# Side-chain changes in a nanobody against Coil containing protein

An aspartate at the end of a helical stretch marks the site on Coil containing protein that this nanobody (VHH) is modelled to occupy. Nothing here is measured: the structures and the effect of each change are both computed predictions.

Target sequence: MATEIKGESMIKVDLQKAKALAHGVRRAKRTEKFAPLDIKATIPGEAVEAENQRQVIRETDQAAQLLIDDAVDVDELKQTLNSL

Starting binder: EVQLLESGGGEVQPGGSLRLSCAASGFTFSLYALSWYRQAPGKQREWVSIISPRGRTNYAESVKGRFTISRDNAKNTLYLQMSSLRAEDTAVYYCARGKSPLESLINGDNAYWGQGTLVTVKP

Predicted starting complex, target first:
Amino acid sequence: MATEIKGESMIKVDLQKAKALAHGVRRAKRTEKFAPLDIKATIPGEAVEAENQRQVIRETDQAAQLLIDDAVDVDELKQTLNSL
Amino acid sequence: EVQLLESGGGEVQPGGSLRLSCAASGFTFSLYALSWYRQAPGKQREWVSIISPRGRTNYAESVKGRFTISRDNAKNTLYLQMSSLRAEDTAVYYCARGKSPLESLINGDNAYWGQGTLVTVKP
């Protein structure tokens, strides 16, 4: 069994797992940010501002998703996650 | 220190085109994700586009297909090519850099901004 081939596969799996975990963290933080705004969105007089804020959160999340997908190592993933 | 200088704004007819530039200095340009934002009078600043260090791009839905973000790392310059301009695109346009290289620009208070360049779309 070629150690080089197996080691390369494990490194690739580790990075894919790191990205999957990073996306999980991203989604959890998005959910936390949405929760109070979901409540405000049901209140007359607050709904428009709540939806505006939800849109900002969606756009920020889209940028984070792009940076996680672009990352080439765990240090870059951590930089993006620390900014959320 | 960190400086971002936008240029290329002006008046244009609907359907017209403009190219904005953002000259950057004071940091290692190629390592940073960069973004364009805009702010119309009386409105909140809104995100327009982001480009990653390796050139991946994304856009606000309102500008997809009309605007193109690009970067020239040799010239430390960020660009926004705008076409099919509409009245609702009238705004001051800002380039922005996060506090760290790979920030998604979550909070404007933690970002570096240029002074902006005005784009006016008038009939």

Numbering is sequential along each chain and follows no antibody scheme. In the starting model, the aspartate, target Asp70, meets Ser52, Arg54 and Arg56 of the binder's CDR2. CDR3 lies against target Thr60, Ala63 and Ala64 and along a second helical stretch, from Glu76 to Ser83. Each mutant is built on and compared with the running best, initially the starting binder.

## 1. Ser52Tyr

If the binder undergoes Ser52Tyr, its complex with the target is predicted to form far less readily. Ser52 hydrogen-bonds to target Asp70, whereas the mutant cannot be placed reliably. Tyrosine keeps a hydroxyl, but its ring is probably too large for this spot.

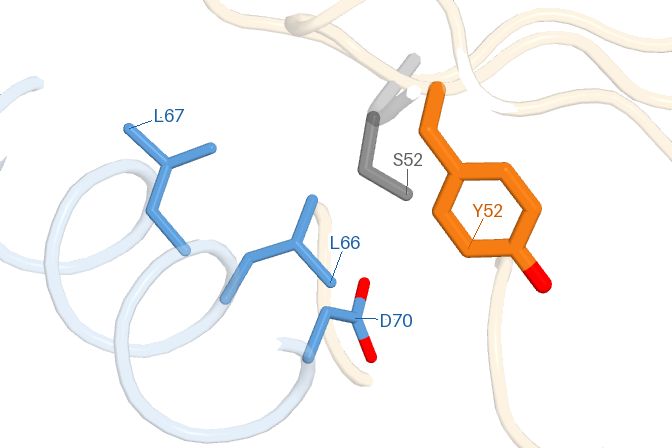
Ser52Tyr beside target Leu66, Leu67 and Asp70, with the old side chain gray, the new one orange and target residues blue. Dashes in these pictures mark polar contacts in a single prediction; a bond that most other predictions lack is treated as absent in the text.

## 2. Pro53Arg

Assessed for target binding, Pro53Arg is predicted to bind far less strongly than the running best. Pro53 only grazes target Asp70, yet the mutant has no dependable binding mode. So slight a contact does not explain the loss; proline may help shape CDR2.

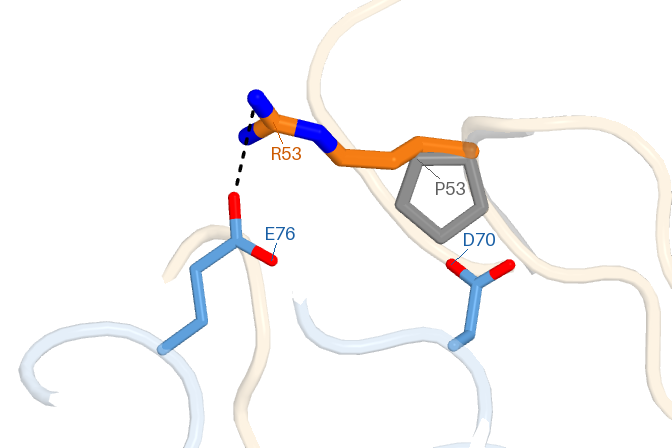
Pro53Arg near target Asp70 and Glu76.

## 3. Ser52Leu

What Ser52Leu produces is much weaker predicted binding. Leucine cannot replace the serine's hydrogen bond to target Asp70, and no convincing complex emerges. As with tyrosine, this suggests a position suited to a small polar side chain.

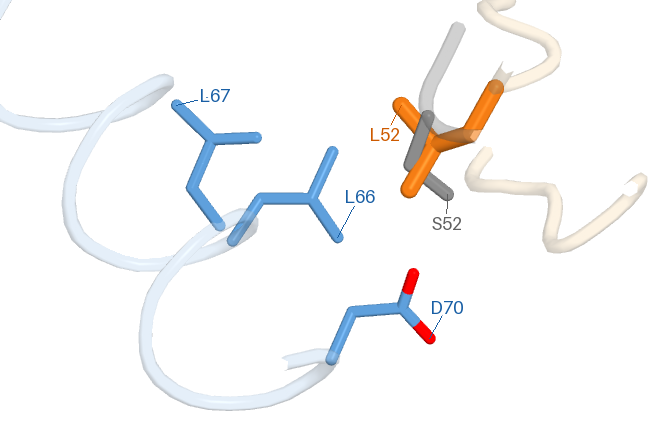
Ser52Leu with target Leu66, Leu67 and Asp70.

## 4. Ile50Met

With Ile50Met, the complex is expected to form far less readily. Ile50 in CDR2 rests against target Ala63, while the mutant's placement is uncertain. A compact, branched side chain may fit this helix face better than flexible methionine.

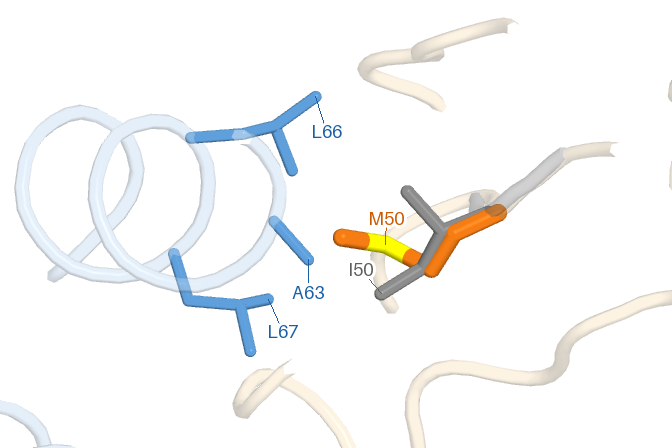
Ile50Met laid onto the earlier design's pose, beside target Ala63, Leu66 and Leu67.

## 5. Arg54Ile + Pro101Gly

The Arg54Ile + Pro101Gly mutant is computed to bind far less strongly than the running best. Arg54 forms salt bridges with target Asp70 and Glu76, while Pro101 in CDR3 merely brushes target Gln79. The mutant lacks a reliable pose. Losing the positive charge is a plausible cause, though glycine could also loosen CDR3.

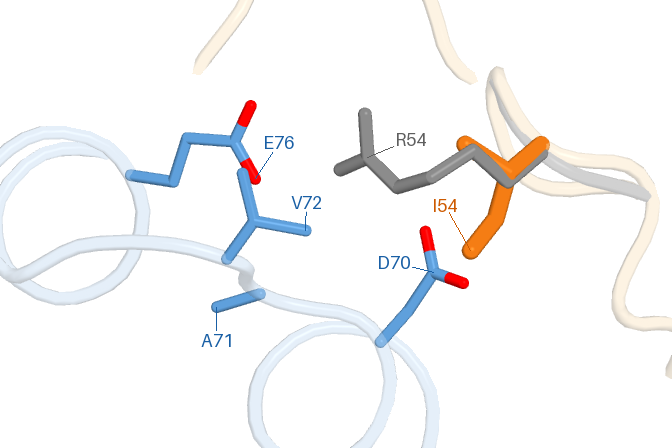
Arg54Ile overlaid on the earlier pose, near target Asp70, Val72 and Glu76.

## 6. Pro53Asn + Arg54Ile

Pro53Asn + Arg54Ile produces much weaker modelled binding. Isoleucine can supply neither the arginine's salt bridges nor its hydrogen bond to the target Asp70 backbone, and the docking is again uncertain. Since the neighbouring proline also goes, neither change can be blamed alone.

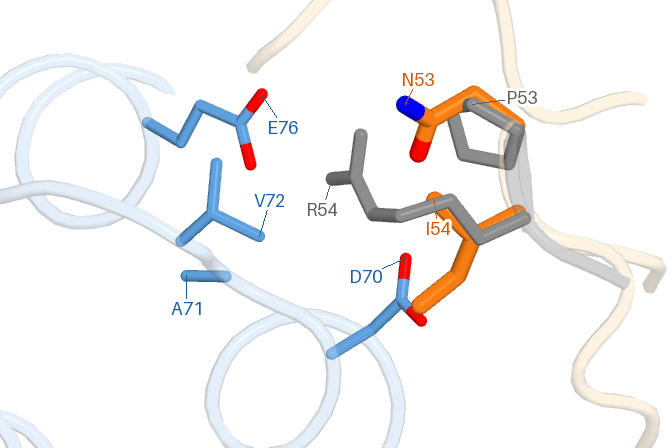
Pro53Asn + Arg54Ile overlaid on the earlier pose, near target Asp70, Val72 and Glu76.

## 7. Thr57Ala + Ser104Val

If the binder undergoes Thr57Ala + Ser104Val, the complex is predicted to form more readily. In CDR3, Val104 keeps the serine's contacts with target Ala63 and Ala64, adds Thr60 and Leu84, and makes a backbone hydrogen bond to Ser83. Binder Trp47 and Asn58 gain contact with target Gln62, and binder Ile50 with target Leu67.

Position 57 in CDR2 only skims target Leu66 before and after, so valine filling a nonpolar patch is the likelier cause, though it is not isolated. Both changes are carried forward.

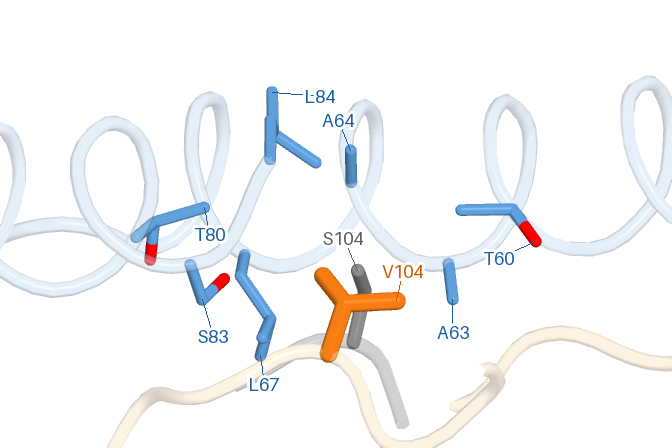
Ser104Val among target Thr60, Ala63, Ala64, Ser83 and Leu84.

## 8. Arg54Tyr + Val104Glu

Assessed against the running best, Arg54Tyr + Val104Glu is predicted to bind far less strongly. No trustworthy pose is found, and either change could be responsible. Tyrosine removes the charge facing target Asp70 and Glu76, while glutamate brings one to the nonpolar patch around target Ala63, Ala64 and Leu84.

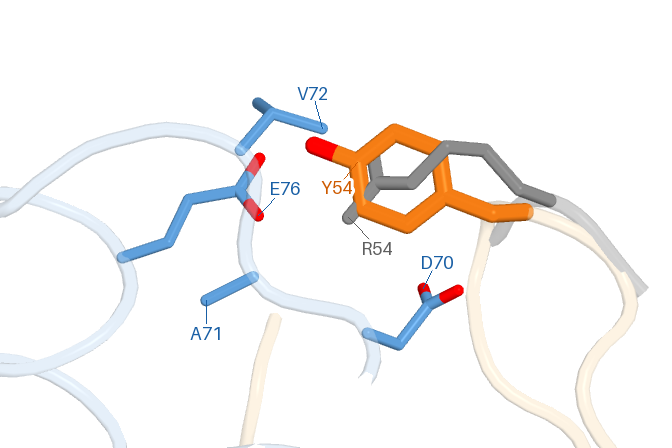
Arg54Tyr superposed on the earlier pose, with target Asp70, Val72 and Glu76.

## 9. Arg56Ser

What Arg56Ser produces is tighter predicted binding. In the running best, Arg56 simply lies against target Leu66 and Asp70. Serine keeps both contacts and adds a hydrogen bond to Asp70, which may account for the gain. Binder Asn107 also reaches target Val56. This mutant becomes the running best.

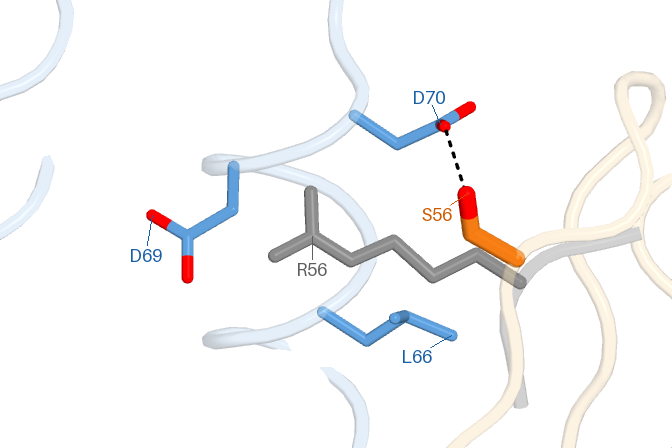
Arg56Ser beside target Leu66, Asp69 and Asp70.

## 10. Leu102Ile + Ile106Asp

With Leu102Ile + Ile106Asp, both in CDR3, the complex is expected to form more readily. Ile102 retains the leucine's contacts with target Glu76, Gln79 and Thr80, reaches Leu67, and adds backbone hydrogen bonds with Gln79 and Thr80. Position 106 goes from marginal contact to no steady contact, so a charge there may simply face water.

Binder Ala33 loses target Leu67, and binder Asn107 loses target Val56. The two changes cannot be credited separately, and both are kept.

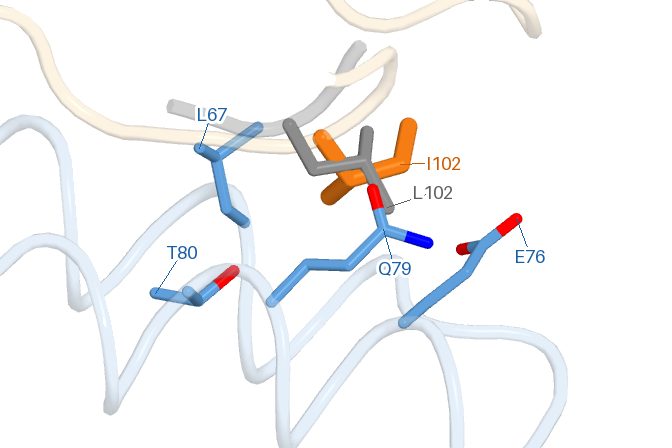
Leu102Ile among target Leu67, Glu76, Gln79 and Thr80.

## 11. Ile50Met

Assessed on this newer background, Ile50Met is predicted to bind less strongly than the running best. Methionine touches target Ala63, Leu66 and Leu67 just as isoleucine does, but binder Ile102 loses a backbone hydrogen bond to target Thr80. The different shape may shift how the binder sits.

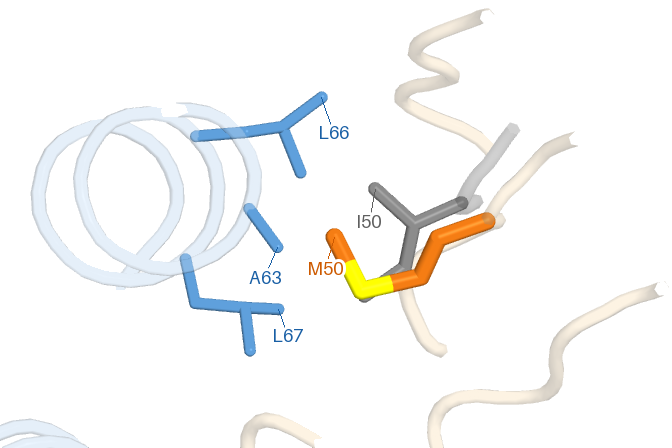
Ile50Met against target Ala63, Leu66 and Leu67.

## 12. Asn58Trp

Asn58Trp produces weaker computed binding. Asn58 in CDR2 hydrogen-bonds to the backbone of target Gln62 and touches Leu66. Tryptophan still bonds to Gln62 but leaves Leu66, and binder Trp47 loses target Gln62 and Ala63. The added ring probably crowds this framework neighbour.

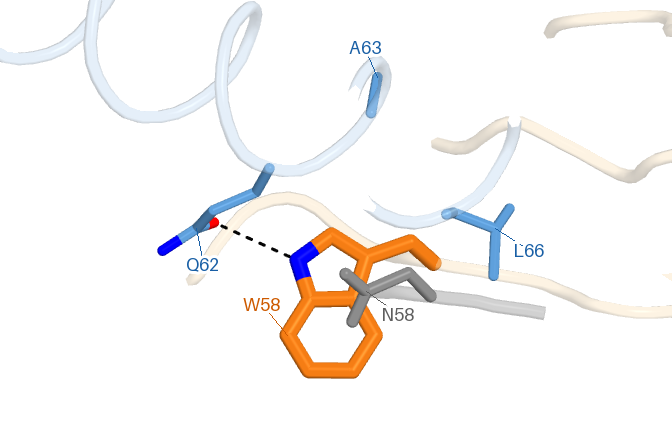
Asn58Trp near target Gln62, Ala63 and Leu66.

## 13. Ser52Pro + Glu103Arg

If the binder undergoes Ser52Pro + Glu103Arg, the complex is predicted to form far less readily. Proline removes the hydroxyl that bonds to target Asp70, arginine reverses a CDR3 charge beside target Ser83, and the mutant cannot be positioned with confidence. The earlier Ser52 mutants point toward the proline without clearing the arginine.

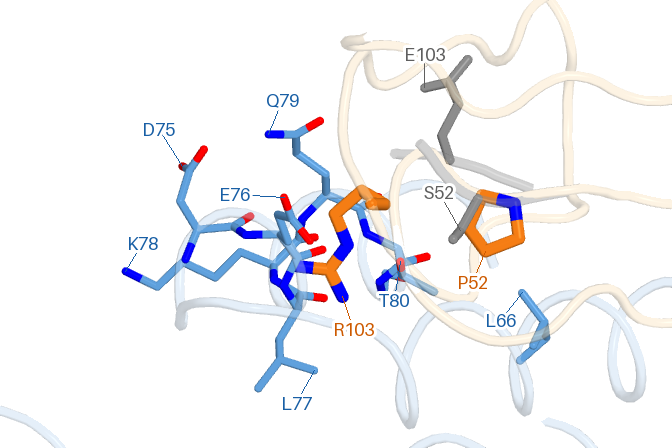
Ser52Pro + Glu103Arg laid onto the earlier pose, with target Leu66 and Asp75 through Leu81.

## 14. Pro101Glu

The Pro101Glu mutant is modelled to bind about as strongly as the running best. A glancing contact with target Gln79 becomes a backbone hydrogen bond, with no evident net benefit. The change is not kept.

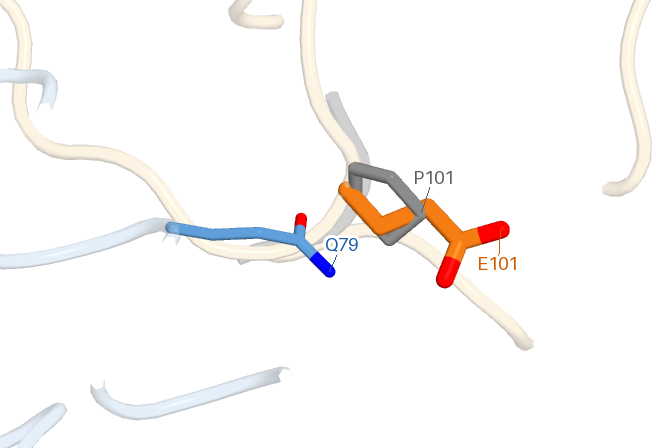
Pro101Glu beside target Gln79.

## 15. Ala57Met + Glu103Ala

What Ala57Met + Glu103Ala produces is essentially unaltered predicted binding. Position 57 still hardly meets target Leu66, and Ala103 only brushes target Ser83, against which the glutamate rests. Both side chains appear peripheral, and the running best stands.

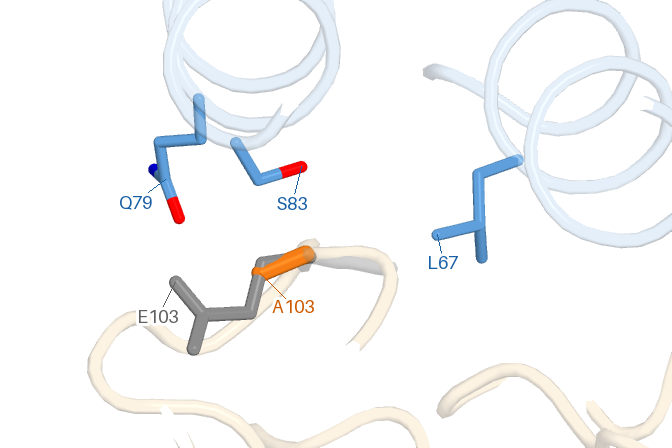
Glu103Ala near target Leu67, Gln79 and Ser83.

## 16. Ala57Leu + Asp106Phe

With Ala57Leu + Asp106Phe, the complex is expected to form less readily. Leu57 stays at the fringe of target Leu66, while Phe106 settles against target Val56 and Thr60, where aspartate has no lasting contact. These contacts do not explain the decline.

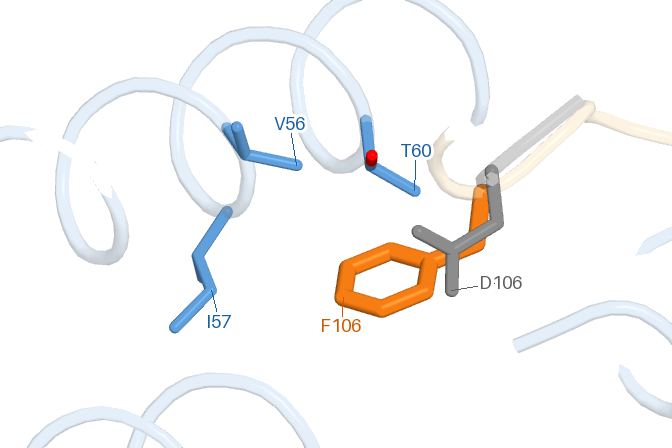
Asp106Phe beside target Val56, Ile57 and Thr60.

## 17. Pro101Arg + Ile102Ser

Assessed for target binding, Pro101Arg + Ile102Ser is predicted to roughly match the running best. Arg101 gains salt bridges with target Asp73 and Glu76. Ser102 gives up packing against target Leu67 and Gln79, but keeps the backbone hydrogen bonds and adds a bond to Thr80. Polar gains may offset the lost packing; neither change is kept.

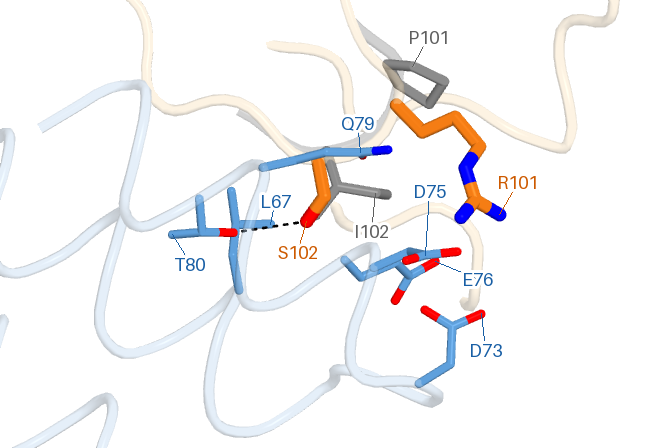
Pro101Arg + Ile102Ser with target Leu67, Asp73, Glu76, Gln79 and Thr80.

## 18. Ile50Tyr + Glu103Asn

Ile50Tyr + Glu103Asn produces much weaker predicted binding. Tyr50 keeps target Leu67 but loses Ala63 and Leu66, and binder Trp47 parts from target Gln62 and Ala63. Asn103 scarcely reaches target Ser83, although binder Val104 and Leu105 gain some packing. Because alanine appears tolerated at 103, the bulky tyrosine is the likelier cause.

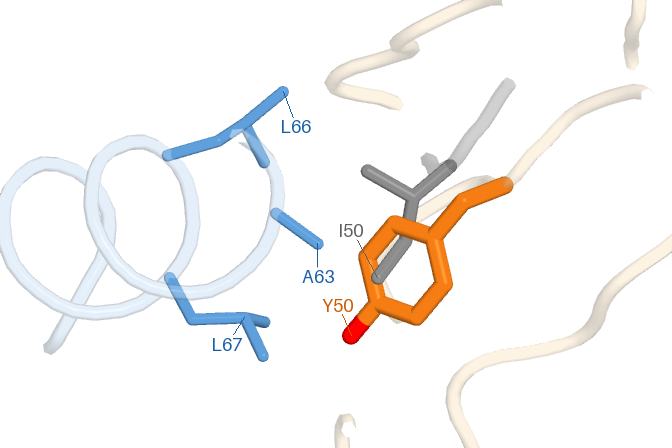
Ile50Tyr with target Ala63, Leu66 and Leu67.

## 19. Ser56Lys + Ile102Thr

If the binder undergoes Ser56Lys + Ile102Thr, the complex is predicted to form about as readily. Lys56 loses the hydrogen bond to target Asp70. Thr102 gives up packing against target Leu67 and Gln79, but keeps its backbone bonds and adds hydrogen bonds to Gln79 and the Glu76 backbone. The effects may cancel, and the running best stands.

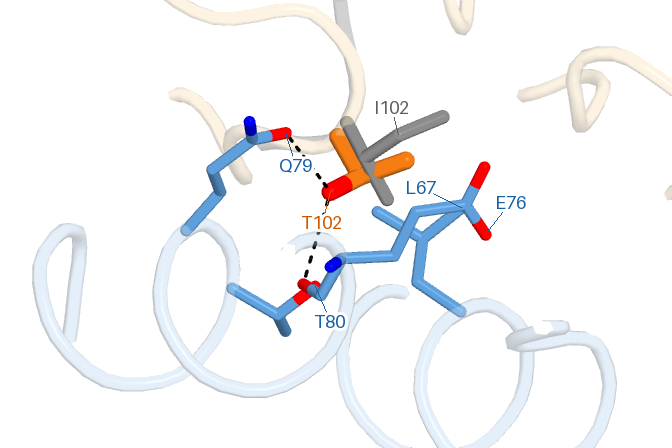
Ile102Thr among target Leu67, Glu76, Gln79 and Thr80.

## The final design

The best design overall is mutant 10, which carries Arg56Ser + Thr57Ala + Leu102Ile + Ser104Val + Ile106Asp. It is predicted to bind far more strongly than the start, with a confidently modelled interface.

Final binder: EVQLLESGGGEVQPGGSLRLSCAASGFTFSLYALSWYRQAPGKQREWVSIISPRGSANYAESVKGRFTISRDNAKNTLYLQMSSLRAEDTAVYYCARGKSPIEVLDNGDNAYWGQGTLVTVKP

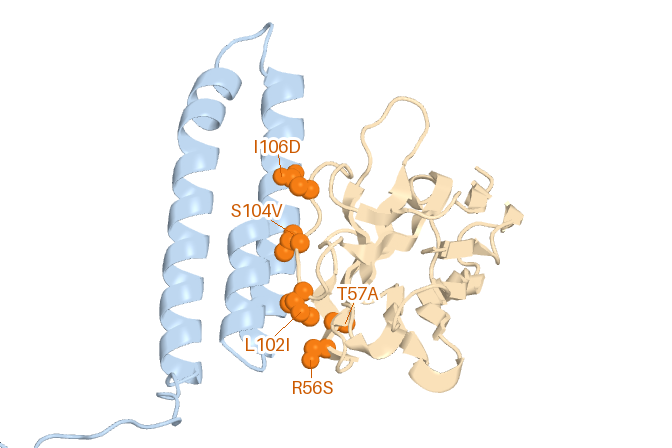
The final complex, with the target pale blue, the binder pale orange and side chains that differ from the start as orange spheres.

## What this target wants from a binder

Around target Asp70, the predictions favor small hydrogen-bond donors at binder positions 52 and 56, with Pro53 retained and Arg54 bridging to target Asp70 and Glu76. Along the helix bearing target Gln62, Ala63, Leu66 and Leu67, they favor isoleucine at binder position 50, flanked by Trp47 and Asn58.

In CDR3, they favor a small hydrophobic residue such as valine at 104, and backbone hydrogen bonds from 102 to target Gln79 and Thr80. Isoleucine serves at 102, as do serine and threonine alongside their partner changes. Binder positions 57, 101 and 103 appear more permissive.

The predictions argue against bulk at binder positions 52 and 58, methionine or tyrosine at 50, and replacing Pro53. From paired changes only, they also caution against removing Arg54, placing a charge at 104, or adding an aromatic ring at 106 for the sake of extra contact.